# Mutating a nanobody against phosphoribosyl-AMP cyclohydrolase

The target, a bacterial phosphoribosyl-AMP cyclohydrolase, has the sequence: MDEQRDTTDRFLPRFDAAGLVTAIVVDADTQALLMVAHMNADAIEATRATGQAHFWSRSRSALWRKGETSGNGLTLVEMRVDCDQDALLLRVKPAGPACHTGRRSCFYRRVEADGGLTFLADDAQG

The starting nanobody has the sequence: QVQLQESGGGLVQAGGSLRLSCKASGIIFSISIMTWYRQAPGKERELVALILSSGSTYTVDSVKGRFTISRDNVQNTVYLEMNNLKPEDTAVYYCNAFERGTYTSYWGQGTQVTVSS

This is the structural model for those sequences.
Amino acid sequence: MDEQRDTTDRFLPRFDAAGLVTAIVVDADTQALLMVAHMNADAIEATRATGQAHFWSRSRSALWRKGETSGNGLTLVEMRVDCDQDALLLRVKPAGPACHTGRRSCFYRRVEADGGLTFLADDAQG
Amino acid sequence: QVQLQESGGGLVQAGGSLRLSCKASGIIFSISIMTWYRQAPGKERELVALILSSGSTYTVDSVKGRFTISRDNVQNTVYLEMNNLKPEDTAVYYCNAFERGTYTSYWGQGTQVTVSS
Repeated sequence: MDEQRDTTDRFLPRFDAAGLVTAIVVDADTQALLMVAHMNADAIEATRATGQAHFWSRSRSALWRKGETSGNGLTLVEMRVDCDQDALLLRVKPAGPACHTGRRSCFYRRVEADGGLTFLADDAQG
Repeated sequence: QVQLQESGGGLVQAGGSLRLSCKASGIIFSISIMTWYRQAPGKERELVALILSSGSTYTVDSVKGRFTISRDNVQNTVYLEMNNLKPEDTAVYYCNAFERGTYTSYWGQGTQVTVSS
């Protein structure tokens, strides 16, 4: 099965035991990594049907859409799948900050050799 | 030929209720994703609610708790129950069907909902 997933031209997502795949979200124009989330089959279908990225919340057991109240949605440009189809790459056009903190990316801190975090300057803050 | 026919729109006072229907033909309804959108004057068309072939739903926050989407796979019809209507809900409401097998989207002609203050 896994060998067929990396050679087939068919979209056959390999969900984990919880029914999820990892979704990696990048800015389609800049290639900046924006966030990582999870999708189940319903989230994938909703995203493809609407052109707006939908994800699955494990804690709420519900679909959610980024930026629903703020208008900072993630318009899908392209969905790619990794070689064994257990992760998705969503190339999007963000309408604003992709992170709930108001930052362009959720990856705004570097883990240092001593185990501490350093906040990174990014162009969306300034 | 695919056809989506919305009905159930009209004029209603604030606080009132309407039930929109969208009957589909020419598609395999049971595996299609059905969505309601709306477009107010001078605004872009926006997602209101969707219902997947599995029966799972998503409703936008602005209407959550007031609007409920449902489907009848025997009658090939999707519904939008709209309660506690507000003037801000005034729009043309569009039915959309996304057919998974062809990855093709189809649109109805729309039905006007007008909520008087």

The site combines a helical face of the target (Asp42, Glu45, Ala46, Arg48, Ala49) with a neighboring patch (His54, Leu63, Trp64, Arg65, Glu68). All three of the nanobody's CDR loops touch the helix, and CDR2 also covers the patch. Residues are numbered sequentially along each chain, without an antibody numbering scheme. Every structure and binding outcome here is computed rather than measured.

1. The first candidate changes the binder's Tyr58 to Trp, Phe98 to Leu and Arg100 to Lys. Predicted affinity decreases sharply, and no reliable pose emerges. In the starting design, Tyr58 lies against the target's patch and hydrogen-bonds to its Glu68, Phe98 rests on the target's Arg48 and Ala49, and Arg100 forms a salt bridge with the target's Glu45. With all three altered, this candidate cannot show which mutation matters.

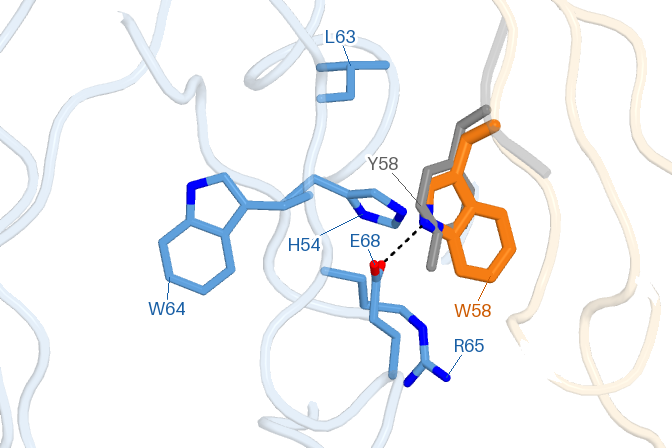
Tyr58 to Trp near target His54, Leu63, Trp64, Arg65 and Glu68, with the old side chain gray, the new one orange and target residues blue. Throughout, dashed lines are the polar contacts of just the one model drawn; the text counts only contacts that most of the models share.

2. Mutating Ile33 to Tyr in CDR1 makes the modelled interface deteriorate severely, leaving the binder's placement uncertain. The isoleucine sits against the target's Glu45 and Ala49. A long aromatic side chain probably cannot fit so close to the helix.

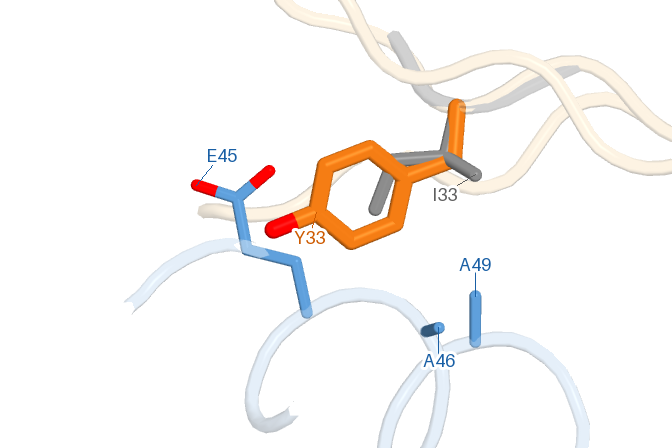
Ile33 to Tyr, laid onto the earlier design's pose, with target Glu45, Ala46 and Ala49.

3. With Tyr103 changed to Trp in CDR3, predicted affinity decreases greatly and the model settles on no trustworthy complex. The tyrosine leans on the target's Arg48 and hydrogen-bonds to it. Tryptophan is bulkier and has no side-chain oxygen to accept a bond from arginine, which may explain the loss.

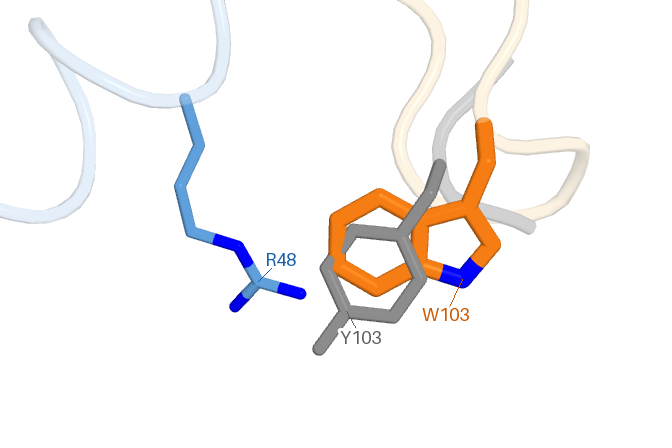
Tyr103 to Trp beside target Arg48.

4. The next candidate carries Phe98 to Leu alone. The modelled interface deteriorates badly, with no dependable pose. Leucine is still hydrophobic, but lacks the flat ring that covers the target's Arg48 and Ala49, suggesting that this CDR3 position needs an aromatic surface. This mutation could by itself account for the first candidate's result.

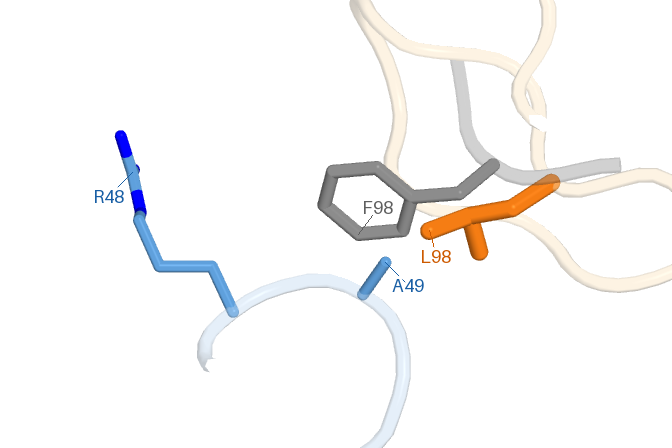
Phe98 to Leu beside target Arg48 and Ala49.

5. Changing Thr57 to Pro in CDR2 brings a large decrease in predicted affinity and an unresolved binding mode. The threonine only grazes the target's Leu63, so lost contacts explain little. Proline restricts the backbone and removes an amide hydrogen, and may thereby displace the binder's adjacent Ser56 and Tyr58.

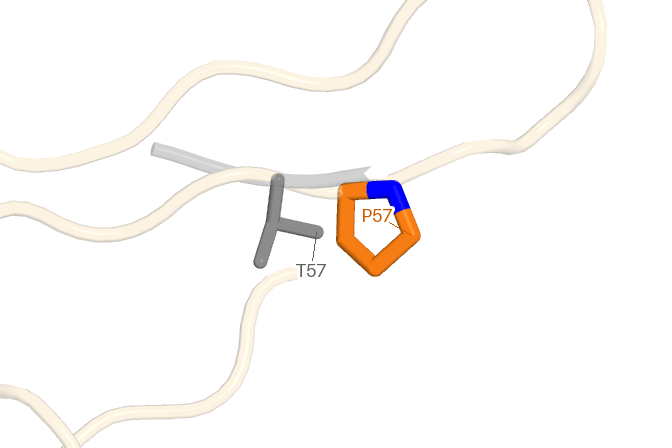
Thr57 to Pro, with no target residue close enough to be drawn.

6. This candidate combines Leu52 to Pro, Ser53 to Leu and Tyr58 to His, all in CDR2. The modelled interface deteriorates so far that no convincing pose remains. Leu52 originally nestles against the target's Asp42, Glu45 and Ala46, while Ser53 just brushes its Glu45. Proline could distort the loop, and histidine offers the patch a smaller, more polar ring, but the effects cannot be separated.

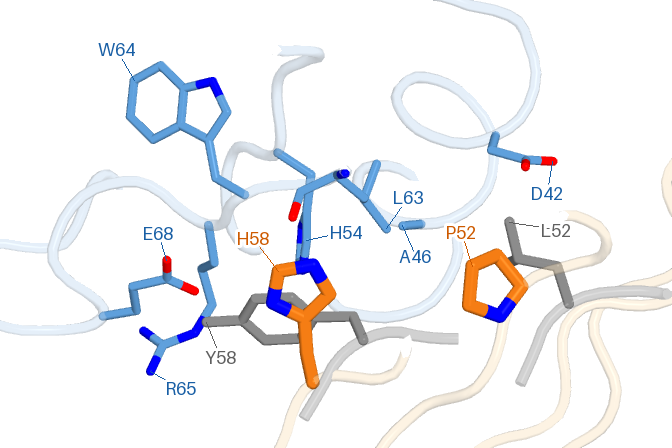
Tyr58 to His and Leu52 to Pro, with target residues including Asp42, Ala46, His54, Leu63 and Trp64.

7. The binder's Ser54 to Gly, Tyr58 to Ala and Tyr103 to Lys are tested together. Predicted affinity decreases steeply, and the complex cannot be placed reliably. The serine has only marginal contact with the target's Asp42. Alanine removes the ring from the patch, and lysine would put a positive charge beside the target's Arg48. Either is a plausible cause, though neither is isolated.

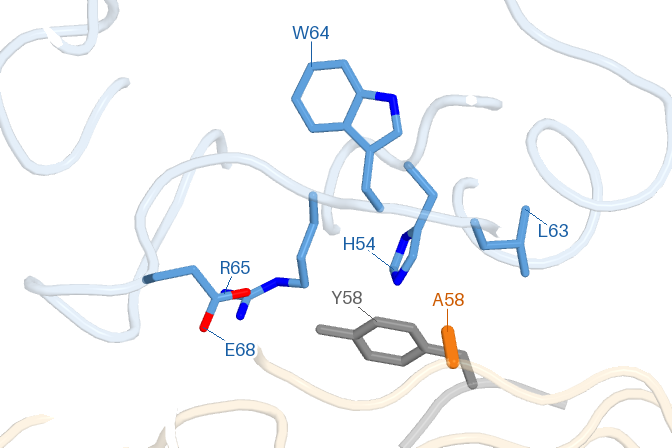
Tyr58 to Ala with target His54, Leu63, Trp64, Arg65 and Glu68.

8. When the binder's Ser56 is mutated to Phe, the modelled interface deteriorates drastically and its geometry becomes uncertain. The serine hydrogen-bonds to the target's Asp42. Phenylalanine cannot supply that bond and would probably crowd the carboxylate with a nonpolar ring.

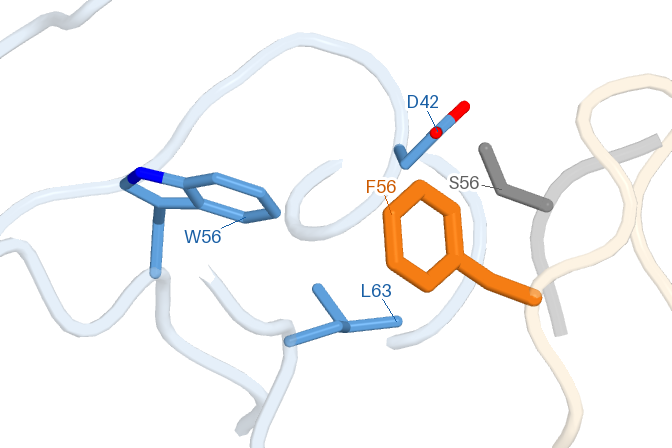
Ser56 to Phe near target Asp42, Trp56 and Leu63.

9. Changing the binder's Tyr103 to Ile decreases predicted affinity by a wide margin, without yielding a credible pose. Like tryptophan, isoleucine offers the target's Arg48 no side-chain hydrogen-bond acceptor. Hydrophobic contact alone appears insufficient here.

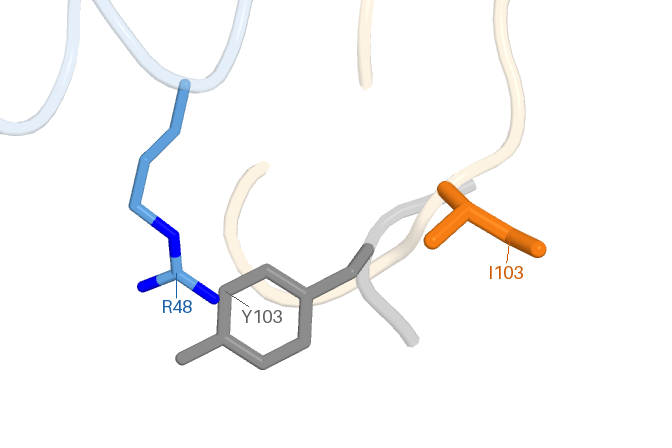
Tyr103 to Ile beside target Arg48.

10. Another CDR2 candidate carries Leu50 to Ile, Ser53 to Ala and Ser54 to Asn. The modelled interface deteriorates heavily, and no pose can be trusted. Leu50 touches the target's Ala46, whereas the serines lie at the fringe, near its Glu45 and Asp42. Branching closer to the backbone may spoil the fit at position 50, but the contacts do not readily explain so large an effect from these modest changes.

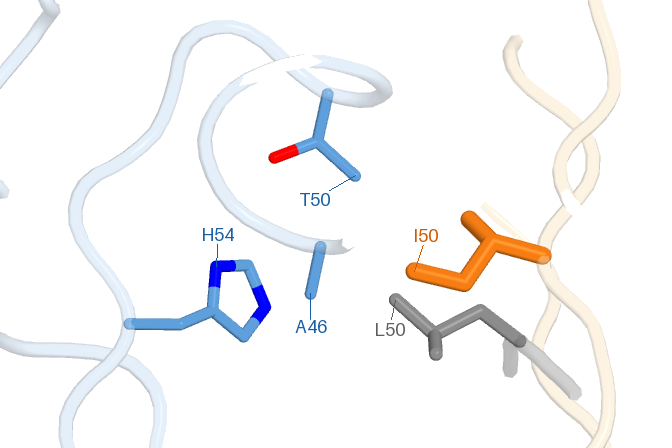
Leu50 to Ile near target Ala46, Thr50 and His54.

11. Mutating the binder's Ile33 to Met produces a large decrease in predicted affinity, with no well-defined complex. Methionine is flexible and unbranched, and reaches farther than isoleucine. Together with the tyrosine result, this suggests that the space against the target's Glu45 and Ala49 suits a short, branched side chain.

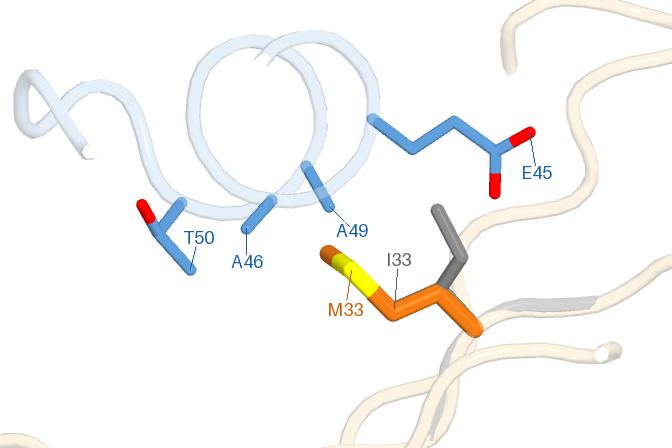
Ile33 to Met, laid onto the earlier design's pose, with target Glu45, Ala46, Ala49 and Thr50.

12. With the binder's Tyr58 changed to Phe, predicted affinity increases, and this candidate becomes the best design so far. The ring stays against the target's His54, Leu63, Trp64 and Arg65, but both the hydrogen bond and the packing with its Glu68 disappear. That bond is evidently dispensable in the model. The contacts alone do not explain the gain, although a partly buried hydroxyl may cost more in lost hydration than its bond repays.

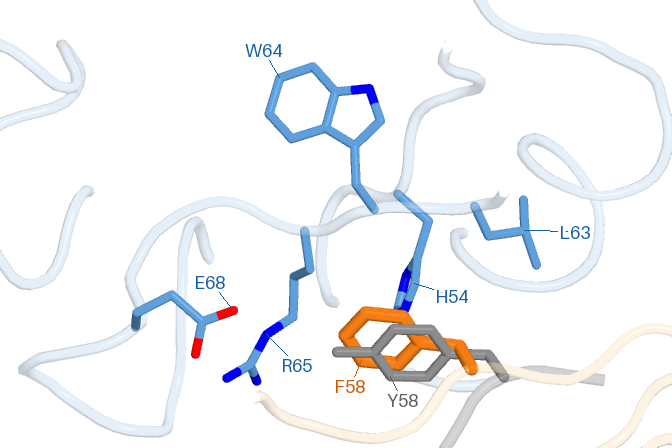
Tyr58 to Phe with target His54, Leu63, Trp64, Arg65 and Glu68.

13. Tyr103 to Asp is added to the Phe58 design. The modelled interface improves, and the mutation is carried forward. A salt bridge with the target's Arg48 replaces the tyrosine's hydrogen bond and packing, while the binder's Ile33 loses contact with the target's Glu45. Arg48 seems to favor an oxygen partner, especially a charged one, which tryptophan, isoleucine and lysine cannot offer.

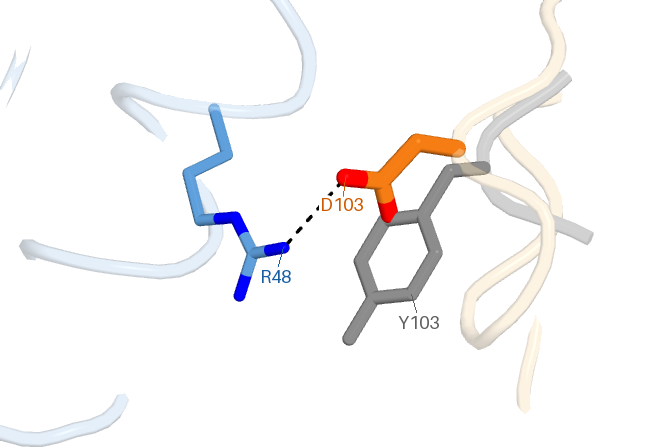
Tyr103 to Asp beside target Arg48.

14. In the design carrying Phe58 and Asp103, Leu52 is mutated to Tyr. Predicted affinity decreases strongly and the pose becomes unreliable, so leucine stays. It fits against the target's Asp42, Glu45 and Ala46, where a longer, rigid ring would probably push the binder off the helix.

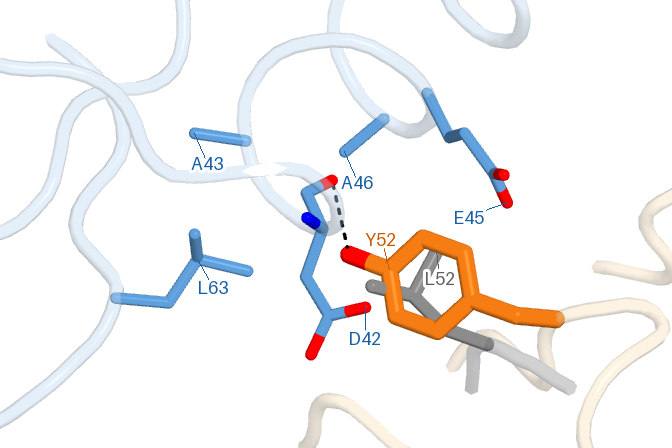
Leu52 to Tyr near target Asp42, Ala43, Glu45, Ala46 and Leu63.

15. Ile33 to Val, Ser56 to Thr and Thr57 to Tyr are introduced into the same Phe58 and Asp103 design. The modelled interface improves, and all three mutations are kept. Valine holds the contact with the target's Ala49 and restores that with its Glu45. Threonine preserves the hydrogen bond to the target's Asp42 and adds packing against that residue and Leu63. Tyr57, like its predecessor, scarcely reaches the target's Leu63. The new contacts point toward positions 33 and 56, but no single mutation can be credited.

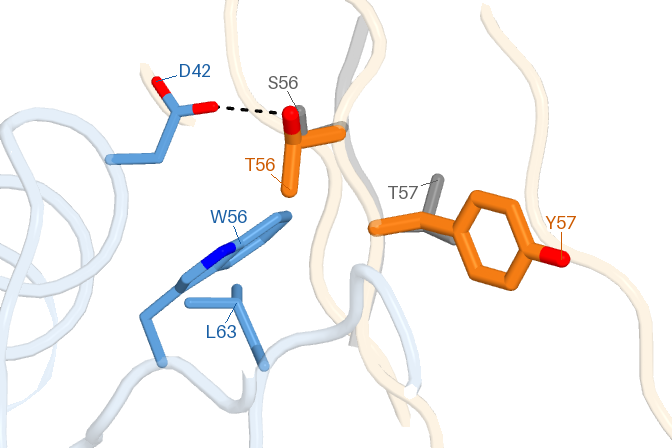
Ser56 to Thr and Thr57 to Tyr near target Asp42, Trp56 and Leu63.

16. Mutating Phe98 to Trp in the best design so far leaves predicted affinity essentially unchanged, and phenylalanine is retained. Tryptophan still covers the target's Arg48 and Ala49 and extends to its Glu45. The binder's Arg100 also gains packing with that glutamate, but its Leu52 loses contact with the target's Ala46. These shifts may cancel out. Either ring seems to serve where leucine does not.

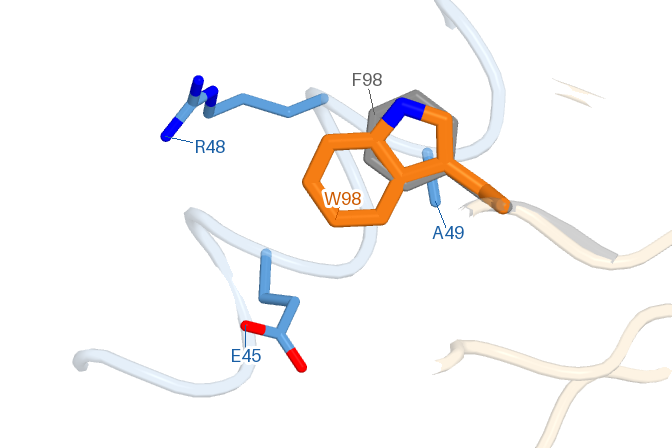
Phe98 to Trp with target Glu45, Arg48 and Ala49.

The best design overall is candidate 15, carrying Val33, Thr56, Tyr57, Phe58 and Asp103. Its predicted affinity is much higher than that of the starting nanobody, although confidence in the modelled interface is only moderate.

Its sequence is: QVQLQESGGGLVQAGGSLRLSCKASGIIFSISVMTWYRQAPGKERELVALILSSGTYFTVDSVKGRFTISRDNVQNTVYLEMNNLKPEDTAVYYCNAFERGTDTSYWGQGTQVTVSS

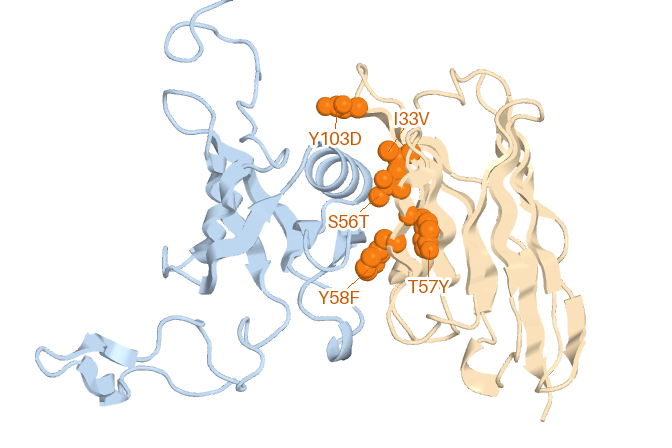
The final complex, with the target pale blue, the binder pale orange and side chains that differ from the start shown as orange spheres.

Against this target, the predictions favor compact aliphatic side chains on the helix: valine or isoleucine at binder position 33, with leucines retained at 50 and 52. They favor an aromatic ring at 98, over the target's Arg48 and Ala49, and phenylalanine at 58, against its His54, Leu63, Trp64 and Arg65. Polar partners complete the modelled interface: a small hydroxyl side chain at 56 for the target's Asp42, aspartate at 103 for its Arg48, and arginine at 100, never varied alone, for its Glu45. The predictions argue against longer side chains at 33, rings at 52 or 56, proline at 57, leucine at 98, and side chains at 103 that offer the arginine no oxygen.